The target is the ribosomal silencing factor RsfS from Planctomycetota: MLLPFELPVTESTSSPKSVRENARGHDLAIAIARIIEETRGKDIRILDLRSVTEVFDYFVIATGSSRRQMHAVSDEIERVVKAEWGDEKRGIEGYDESRWIVLDYGDVIVQLFDADSRQYWDLEHLWGDAKRVELPQSEESLRSTDS

The starting antibody Fv, with VH and VL each numbered sequentially: VH: QVQLTESGPGLVAPSQSLSITCTVSGFQFRLQPFHWVRQPPGKGLEWLVVINILGKPYYNSALKSRLSISKDNSKSQVFLKMNSLQTDDTAMYYCARQLPVIYWGQGTTLTVSS VL: DIELTQSPATLSVTPGDSVSLSCRASQSIISLLHWYQQKSHESPRLLIKYASTVSSGIPSRFSGSGSGTDFTLSINSVETEDFGMYFCQQDINFRLTFGGGTKLEIK

Predicted structure:
């Protein structure tokens, strides 16, 4: 028995996590992934981090093709999320360089990489044992366009 | 404005342990990987460790057995511990944030001497 | 891990000379290579990011080039304030490595 509770966080061992409810964050992450898909982002991943950390609930990760396109993806996310969800981003990093852009929506974090950076940055170091959330097939993709 | 300020003991005897704190003022602490890097006097820079945005550490393999890193998002602090200090651990110790590119703290000097 | 080899170890030049400093990576790092200047008693100062992008506030006489494994920092018409150490650094997978440095000194 005799397990220490007060050990500092070190490699490979992390505190156990209870899964907390966050249906809104889940749905926002999916909405953002669809915006990225519609703006031609690639290699889109949604990760559920609720069992890995207390700081974030969901990551949405994607690859952009150019600085211009990554700006457009980032700007469209901001526009749609504000218009349809009422959420303002809390912050943004890396926008000018567009090698790795981070958009902060609190418990949902968006990460856009250029293709070179996506290839070489070790994604395991970012999300470890996070569960992948599958992007559901959109009902829009199953029907003709309509308002 | 973002600043990184290291604080540590300054002078430590051989075989003892180092504890250094990096205090960050500014936003986005939780969105950043943080590094510790050291520089012995008149020598090059040596990477020690990173702690990622999830709190998972990755260490320089040559020093792994003596190092530990942790962070406290609520206090915007990163902590470095290093055991079994020897005189060749004398160096300037820097914390640094990763995004958008590596951004250095002011550094704190550690001298290991009897 | 990825090793960075800088050459030469020392460059002795007269103000006004143009110089090139070399950094070679042991494997491809694409363009994730950054250049720093460090003067005595100071923290490293970022000069060039992502191999070729000049950092804000850095004089236009500094430029960077290269990709993959071979990288160059160029200084057009060295000024007296440019003397000091120059390091390259890579950050693939958040594991930093640094070159051994090139000392730029007055001849």
């Amino acid at each position: 028995m005799l397990l220490p509770f007060e050990l500092p966080v070190t490699e490979s061992t992390s505190s156990p996590k209870s899964v907390r409810e966050n249906a809104r964050g889940h749905d926002l992450a999916i909405a953002i992934a669809r915006i990225i898909e519609e703006t031609r982002g690639k290699d889109i991943r949604i990760l559920d981090l609720r069992s890995v950390t207390e700081v974030f609930d969901y990551f949405v990760i994607a690859t952009g093709s150019s600085r211009r396109q990554m700006h457009a993806v980032s700007d469209e996310i901001e526009r749609v999320v504000k218009a349809e969800w009422g959420d303002e981003k809390r912050g943004i990093e890396g926008y000018d360089e567009s090698r790795w852009i981070v958009l902060d929506y609190g418990d949902v974090i968006v990460q856009l990489f250029d293709a070179d950076s996506r290839q070489y940055w070790d994604l395991e170091h970012l999300w470890g044992d996070a569960k992948r959330v599958e992007l559901p097939q959109s009902e829009e993709s199953l029907r003709s366009t309509d308002s | 404005q973002v600043q990184l300020t290291e604080s540590g003991p300054g002078l430590v005897a051989p075989s003892q342990s180092l504890s250094i704190t990096c205090t960050v003022s500014g936003f986005q602490f939780r969105l950043q990987p943080f590094h510790w890097v050291r520089q012995p006097p008149g020598k090059g820079l040596e990477w020690l460790v990173v702690i990622n945005i999830l709190g998972k550490p990755y260490y320089n393999s040559a020093l792994k057995s003596r190092l530990s890193i942790s962070k406290d998002n609520s206090k915007s602090q990163v902590f470095l511990k290093m055991n079994s200090l020897q005189t060749d651990d004398t160096a300037m110790y820097y914390c640094a944030r990763q995004l958008p590119v590596i951004y250095w703290g002011q550094g704190t000097t550690l001298t290991v001497s009897s | 891990d990825i090793e960075l080899t800088q050459s030469p170890a020392t460059l002795s030049v007269t103000p006004g000379d143009s110089v090139s400093l070399s950094c070679r990576a042991s494997q491809s790092i694409i363009s994730l290579l950054h250049w720093y200047q460090q003067k005595s008693h100071e923290s490293p100062r970022l000069l060039i990011k992502y191999a070729s992008t000049v950092s804000s506030g850095i004089p236009s006489r500094f430029s960077g080039s290269g990709s993959g494994t071979d990288f160059t920092l160029s200084i057009n018409s060295v000024e007296t304030e440019d003397f000091g150490m120059y390091f390259c650094q890579q950050d693939i997978n958040f594991r930093l490595t640094f070159g051994g440095g090139t000392k730029l000194e007055i001849k």

All structures and binding effects here are computed predictions, with no experimental measurements behind them.

What happens when the starting design receives VH Arg30 to Trp and VH Leu54 to Phe?

Prediction: The variant is expected to be a far weaker binder and is dropped. VH Arg30 originally forms a salt bridge with target Asp104, while VH Leu54 nestles among target Thr53, Phe56, Phe59 and Trp127. The variant cannot be placed reliably, so lost charge pairing and crowding are only plausible causes.

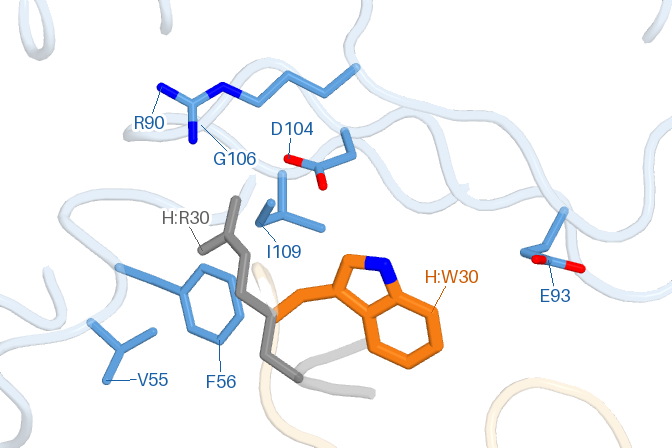
VH Arg30 to Trp is shown with the old side chain gray, the new one orange, and target residues including Phe56, Arg90 and Asp104 blue. The close-ups each come from a single predicted structure, whose polar contacts are dashed; the text follows the consensus of the predictions, so the two can differ.

How do VL Asn93 to Tyr and VL Phe94 to Ile affect binding?

Prediction: They are expected to reduce affinity, and neither is kept. VL Phe94 rests against target Trp100 and Trp121, whereas Ile only grazes target Asp122 and Leu126. VL position 93 is peripheral either way, making lost aromatic packing the likelier explanation.

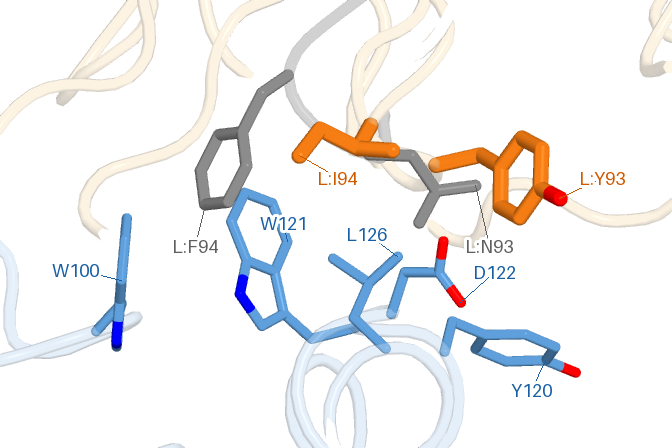
VL Asn93 to Tyr and Phe94 to Ile appear with target Trp100, Trp121 and Asp122.

What follows from VH Leu54 to Val with VL Arg95 to Pro?

Prediction: By the model, this variant is far less likely to bind, so the starting sequence remains the working design. No dependable binding arrangement emerges. Val may be too short for the aromatic patch around target Phe56. VL Arg95 has no consistent target contact, but Pro could distort its loop.

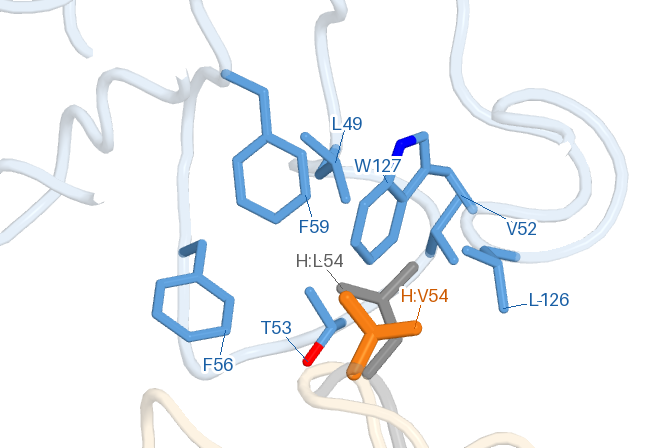
VH Leu54 to Val is drawn with target Thr53, Phe56, Phe59 and Trp127.

How does a variant with VH Ile53 to Asn and VL Ser28 to Phe fare?

Prediction: It is computed to be strongly unfavorable and is discarded. VH Ile53 lies against target Phe56 and Phe59, while VL Ser28 only brushes target Tyr120. The new contacts are uncertain, but polar Asn probably suits those phenylalanines poorly.

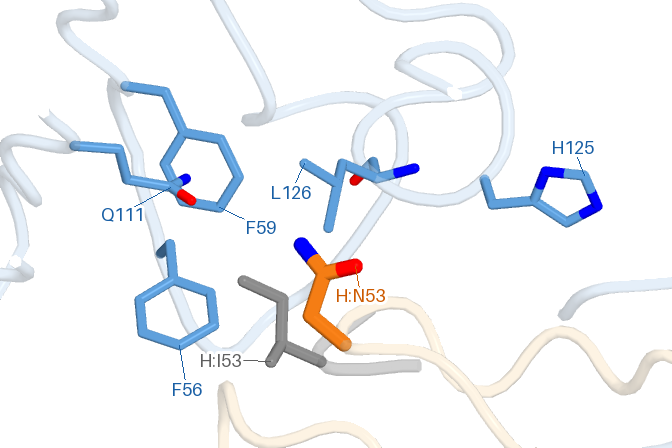
VH Ile53 to Asn is overlaid on the earlier design's pose, beside target Phe56 and Phe59.

What about VH Ile53 to Val with VH Pro100 to Glu?

Prediction: Expected affinity is about the same, and the working design stands. VH Val53 keeps target Phe56 and trades target Phe59 for Phe5, while VH Glu100 meets target Glu97 more closely. The binder shifts and loses contacts elsewhere, including target Trp100 at VH Leu99, so gains and losses may cancel.

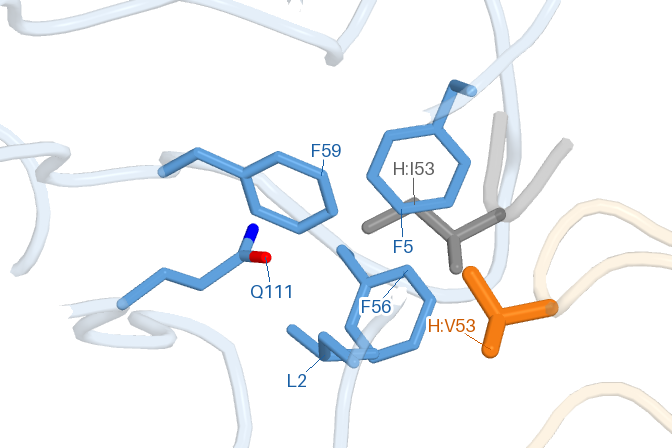
VH Ile53 to Val appears with target Phe5, Phe56 and Phe59.

What is the effect of VH Pro33 to Glu and VH Tyr58 to Ile?

Prediction: The pair is computed to be roughly neutral and is not adopted. Neither original residue touches the target consistently. VH Glu33 does not either, and VH Ile58 only skims target Leu126, which may explain the indifference.

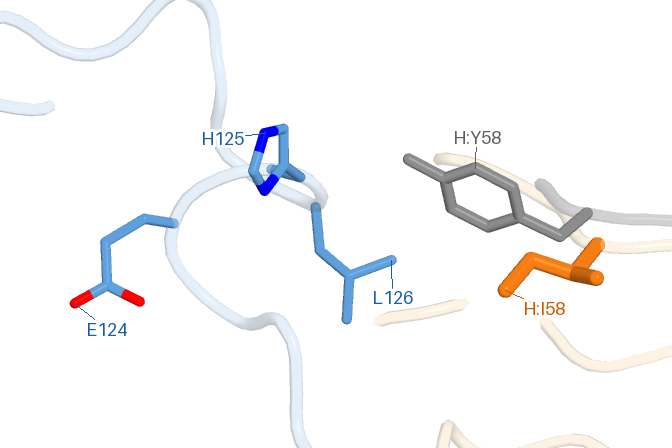
VH Tyr58 to Ile is shown near target Glu124, His125 and Leu126.

How does binding respond to VH Leu31 to Ile and VH Tyr58 to Ser?

Prediction: These substitutions are expected to enhance affinity, and both enter the working design. In CDR-H1, Ile31 keeps target Val102 and Asp104 and exchanges target Ile109 for Glu93, which VH Leu99 now also reaches. VH Ser58 makes no lasting contact here. The branching of Ile may fit the target's strands better, though neither substitution is tested alone.

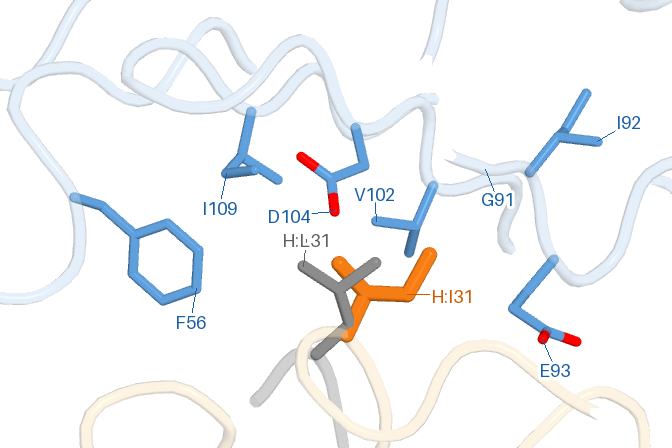
VH Leu31 to Ile is drawn with target Glu93, Val102, Asp104 and Ile109.

What do VH Pro33 to Ile and VL Ile92 to Arg do together?

Prediction: The variant is expected to be a stronger binder and becomes the working design. VH position 33, by now touching target Trp100, keeps that contact. VL Arg92 preserves packing against target Tyr120 and adds a backbone hydrogen bond to it. CDR-H3 gives up a contact with target Glu97 but gains others with target Trp100, Val102 and Trp121, suggesting a closer hydrophobic fit.

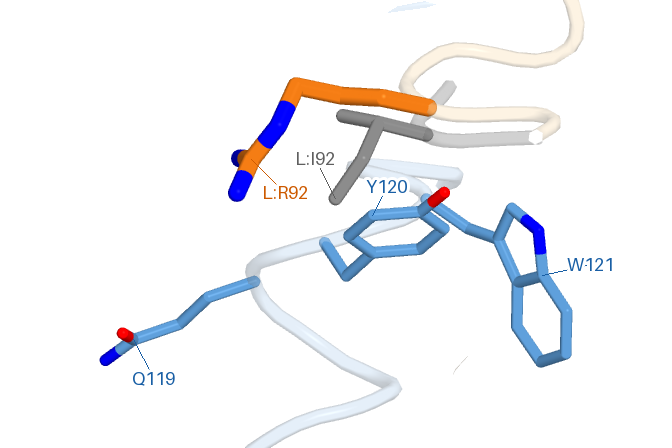
VL Ile92 to Arg appears with target Gln119, Tyr120 and Trp121.

What results from VH Phe27 to Leu and VL Tyr50 to Val?

Prediction: The combination is computed to be unfavorable and is set aside. In the working design, VH Phe27 leans on target Glu93, and VL Tyr50 on target Glu97 and Arg99. Their replacements hardly reach the target. Broad rings probably cover these long charged side chains better.

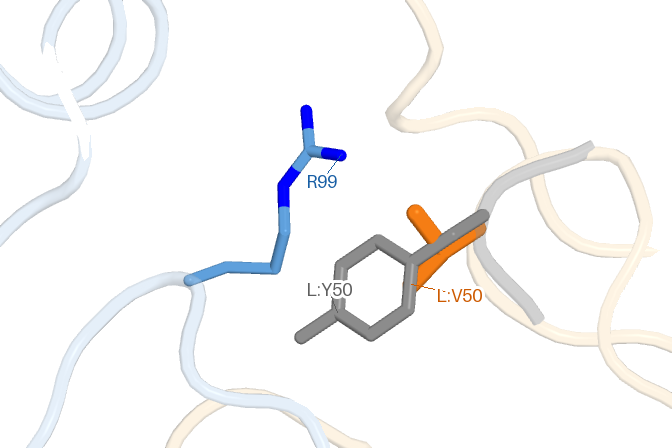
VL Tyr50 to Val is shown by target Arg99, with the old binder laid onto the new pose.

How does the design fare with VH Pro100 to Ile and VL Leu32 to Ser?

Prediction: A large reduction in affinity is expected, so neither is retained. VH Pro100 sits against target Trp100 and Trp121, while VL Leu32 engages target Tyr120 through packing and a backbone hydrogen bond. The variant has no trustworthy placement, but a reshaped CDR-H3 and a small polar Ser could both loosen this aromatic contact.

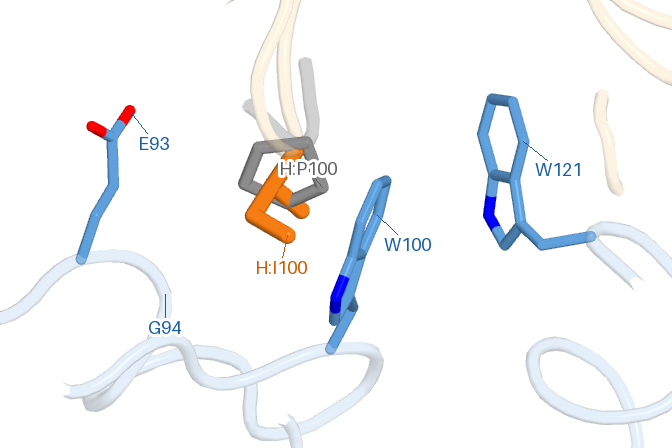
VH Pro100 to Ile is drawn with target Glu93, Gly94, Trp100 and Trp121.

What happens with VL Ile30 to Thr and VL Arg92 to Tyr?

Prediction: Binding becomes far less likely, by the model, and the working design is unchanged. VL Thr30 loses the contacts Ile makes with target Asp116 and Tyr120. VL Tyr92 only grazes that tyrosine, without the backbone hydrogen bond, and the binder shifts. A weakened hold around target Tyr120 is the probable cause.

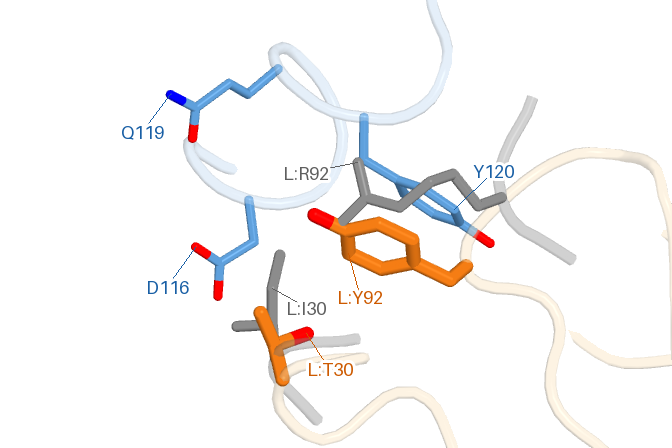
VL Arg92 to Tyr and Ile30 to Thr appear with target Asp116, Gln119 and Tyr120.

How do VH Leu99 to Met and VL Ser31 to Asp compare with the working design?

Prediction: They are computed to be favorable, and both are carried forward. VH Met99 touches the same target residues as Leu: Glu93, Trp100 and Val102. VL Asp31 turns a glancing contact with target Arg99 into a salt bridge. That charge pairing is a plausible source of the gain, although flexible Met may also contribute.

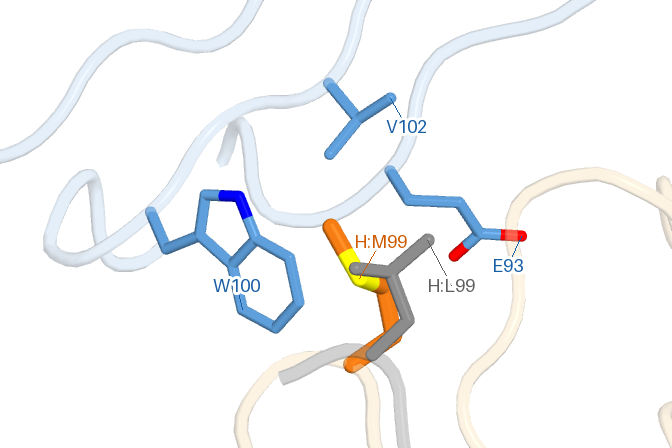
VH Leu99 to Met is shown with target Glu93, Trp100 and Val102.

What comes of VL Ile30 to Leu with VL Phe94 to Leu?

Prediction: A weaker binder is expected, and the variant is dropped. VL Leu30 still meets target Asp116. VL Leu94 keeps target Trp121 and Leu126 but loses target Trp100 and Leu123. As with Ile at this position, an aliphatic side chain seems unable to span the surface the ring covers.

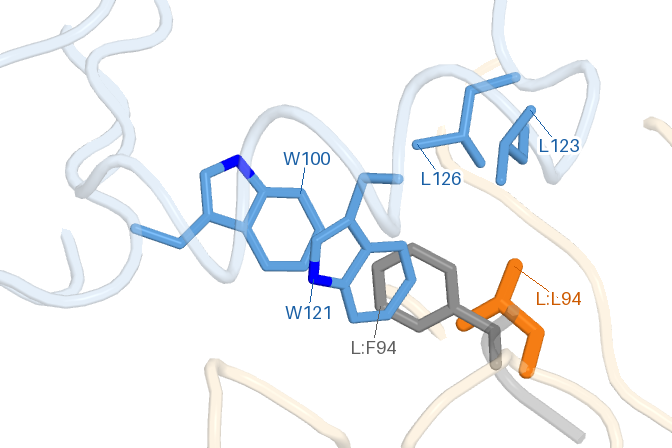
VL Phe94 to Leu is drawn with target Trp100, Trp121, Leu123 and Leu126.

What if VH Pro100 to Ile is paired with VL Ile29 to Leu?

Prediction: This pairing is expected to reduce affinity and is not kept. VH Ile100 retains target Trp121 but swaps target Trp100 for Arg99, and VL Leu29 withdraws from target Tyr120. CDR-L3 also loses hydrogen bonds to target Tyr120 and Trp121, suggesting that the disturbance spreads to a neighboring loop.

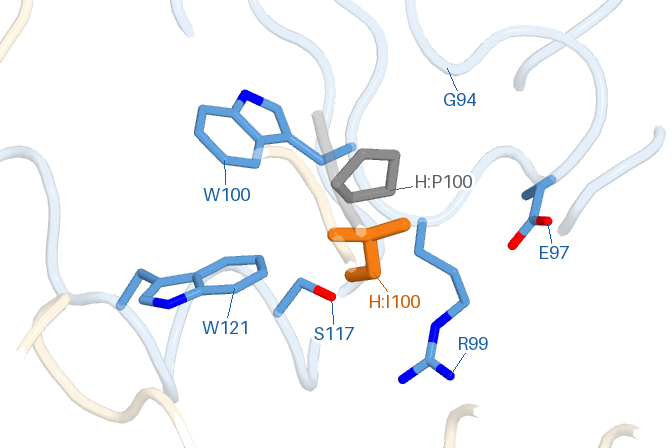
VH Pro100 to Ile appears with target Arg99, Trp100 and Trp121.

What is the outcome of VH Ile33 to Asn with VL Phe94 to Leu?

Prediction: The variant is computed to be highly unfavorable and is rejected. VH Asn33 only brushes target Trp100, where Ile packs, and VL Leu94 again loses target Trp100 and Leu123. Loosening two contacts with one tryptophan may explain why the predicted loss exceeds that of the earlier VL Leu94 variant.

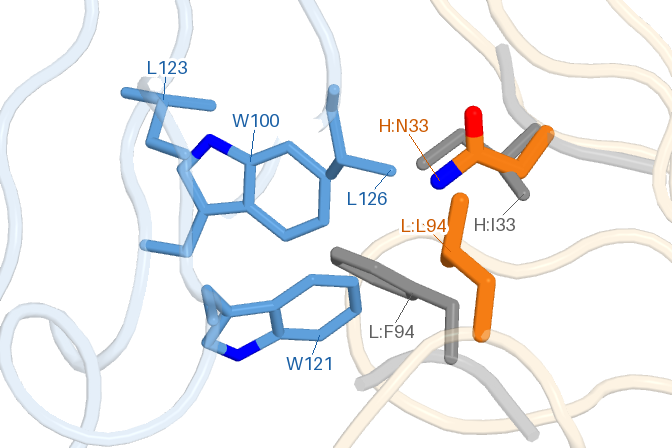
VL Phe94 to Leu and VH Ile33 to Asn are shown with target Trp100, Trp121 and Leu123.

How do VH Ile53 to Leu and VL Leu32 to Phe change binding?

Prediction: The model makes this variant more likely to bind, and it becomes the working design. VL Phe32 extends from target Tyr120 to target Asp116, Ser117 and Trp121. VH Leu53 keeps target Phe56 and Trp127 but leaves Phe59. The ring's wider coverage of the helix may outweigh lost CDR-L3 hydrogen bonds, though the substitutions' effects cannot be separated.

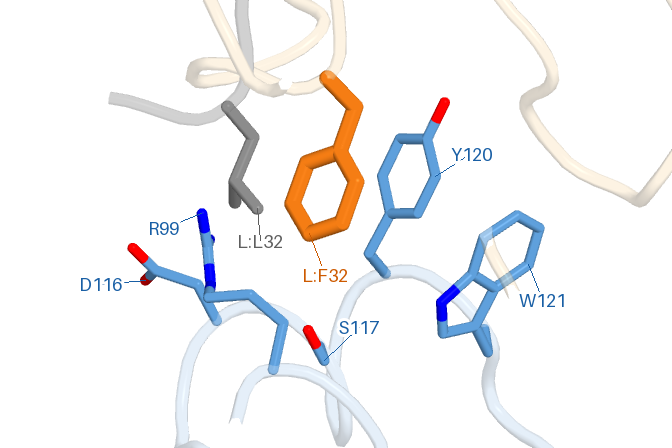
VL Leu32 to Phe is drawn with target Asp116, Ser117, Tyr120 and Trp121.

What follows from VH Lys56 to Asp and VH Ser58 to Asp?

Prediction: Little change in affinity is expected, and neither is adopted. VH position 56 stays at the fringe of the interface, while VH Asp58 loses the contact Ser now has with target Phe5. Contacts gained elsewhere, including with target Trp121, may compensate.

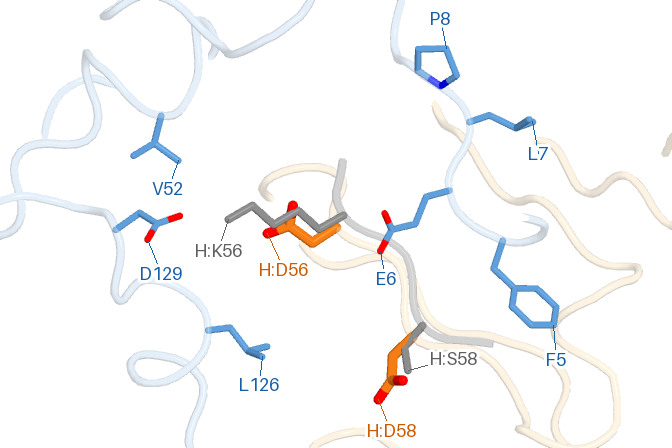
VH Lys56 to Asp and Ser58 to Asp appear with target Phe5, Glu6, Pro8 and Leu126.

The best design overall carries VH Ile31, Ile33, Leu53, Ser58 and Met99 with VL Asp31, Phe32 and Arg92, and is expected to be a far stronger binder than the start.

Its sequence: VH: QVQLTESGPGLVAPSQSLSITCTVSGFQFRIQIFHWVRQPPGKGLEWLVVINLLGKPSYNSALKSRLSISKDNSKSQVFLKMNSLQTDDTAMYYCARQMPVIYWGQGTTLTVSS VL: DIELTQSPATLSVTPGDSVSLSCRASQSIIDFLHWYQQKSHESPRLLIKYASTVSSGIPSRFSGSGSGTDFTLSINSVETEDFGMYFCQQDRNFRLTFGGGTKLEIK

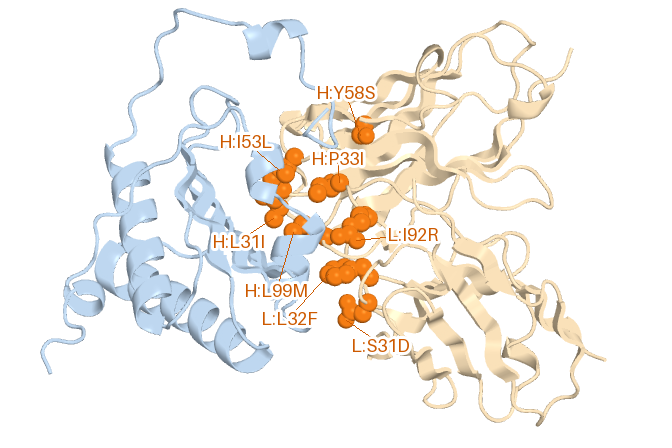
The whole complex shows the target in pale blue and the binder in pale orange, with side chains that differ from the start as orange spheres.

The predictions favor hydrophobic coverage of two aromatic patches on RsfS. Target Trp100, Tyr120 and Trp121 are best served by Phe at VL 32 and 94, supported by VH Ile33, Met99 and Pro100 and by VL Ile30 and Arg92. Target Phe56 and Trp127 suit aliphatic side chains at VH 53 and 54, ending as Leu at both. On the target's strands, VH Ile31 covers target Val102.

The favored design also pairs charges: VH Arg30 with target Asp104, VL Asp31 with target Arg99, VL Lys49 with target Glu97, and VH Lys64 with target Glu6. VH 56 and 58 appear tolerant of change.

The predictions argue against removing the rings at VL 50 and 94, placing small polar residues at VH 53 or VL 30 and 32, resizing VH Leu54, or replacing VH Arg30 with Trp, VH Ile33 with Asn or VH Pro100 with Ile. Because every variant combines substitutions, each single-position preference remains an inference.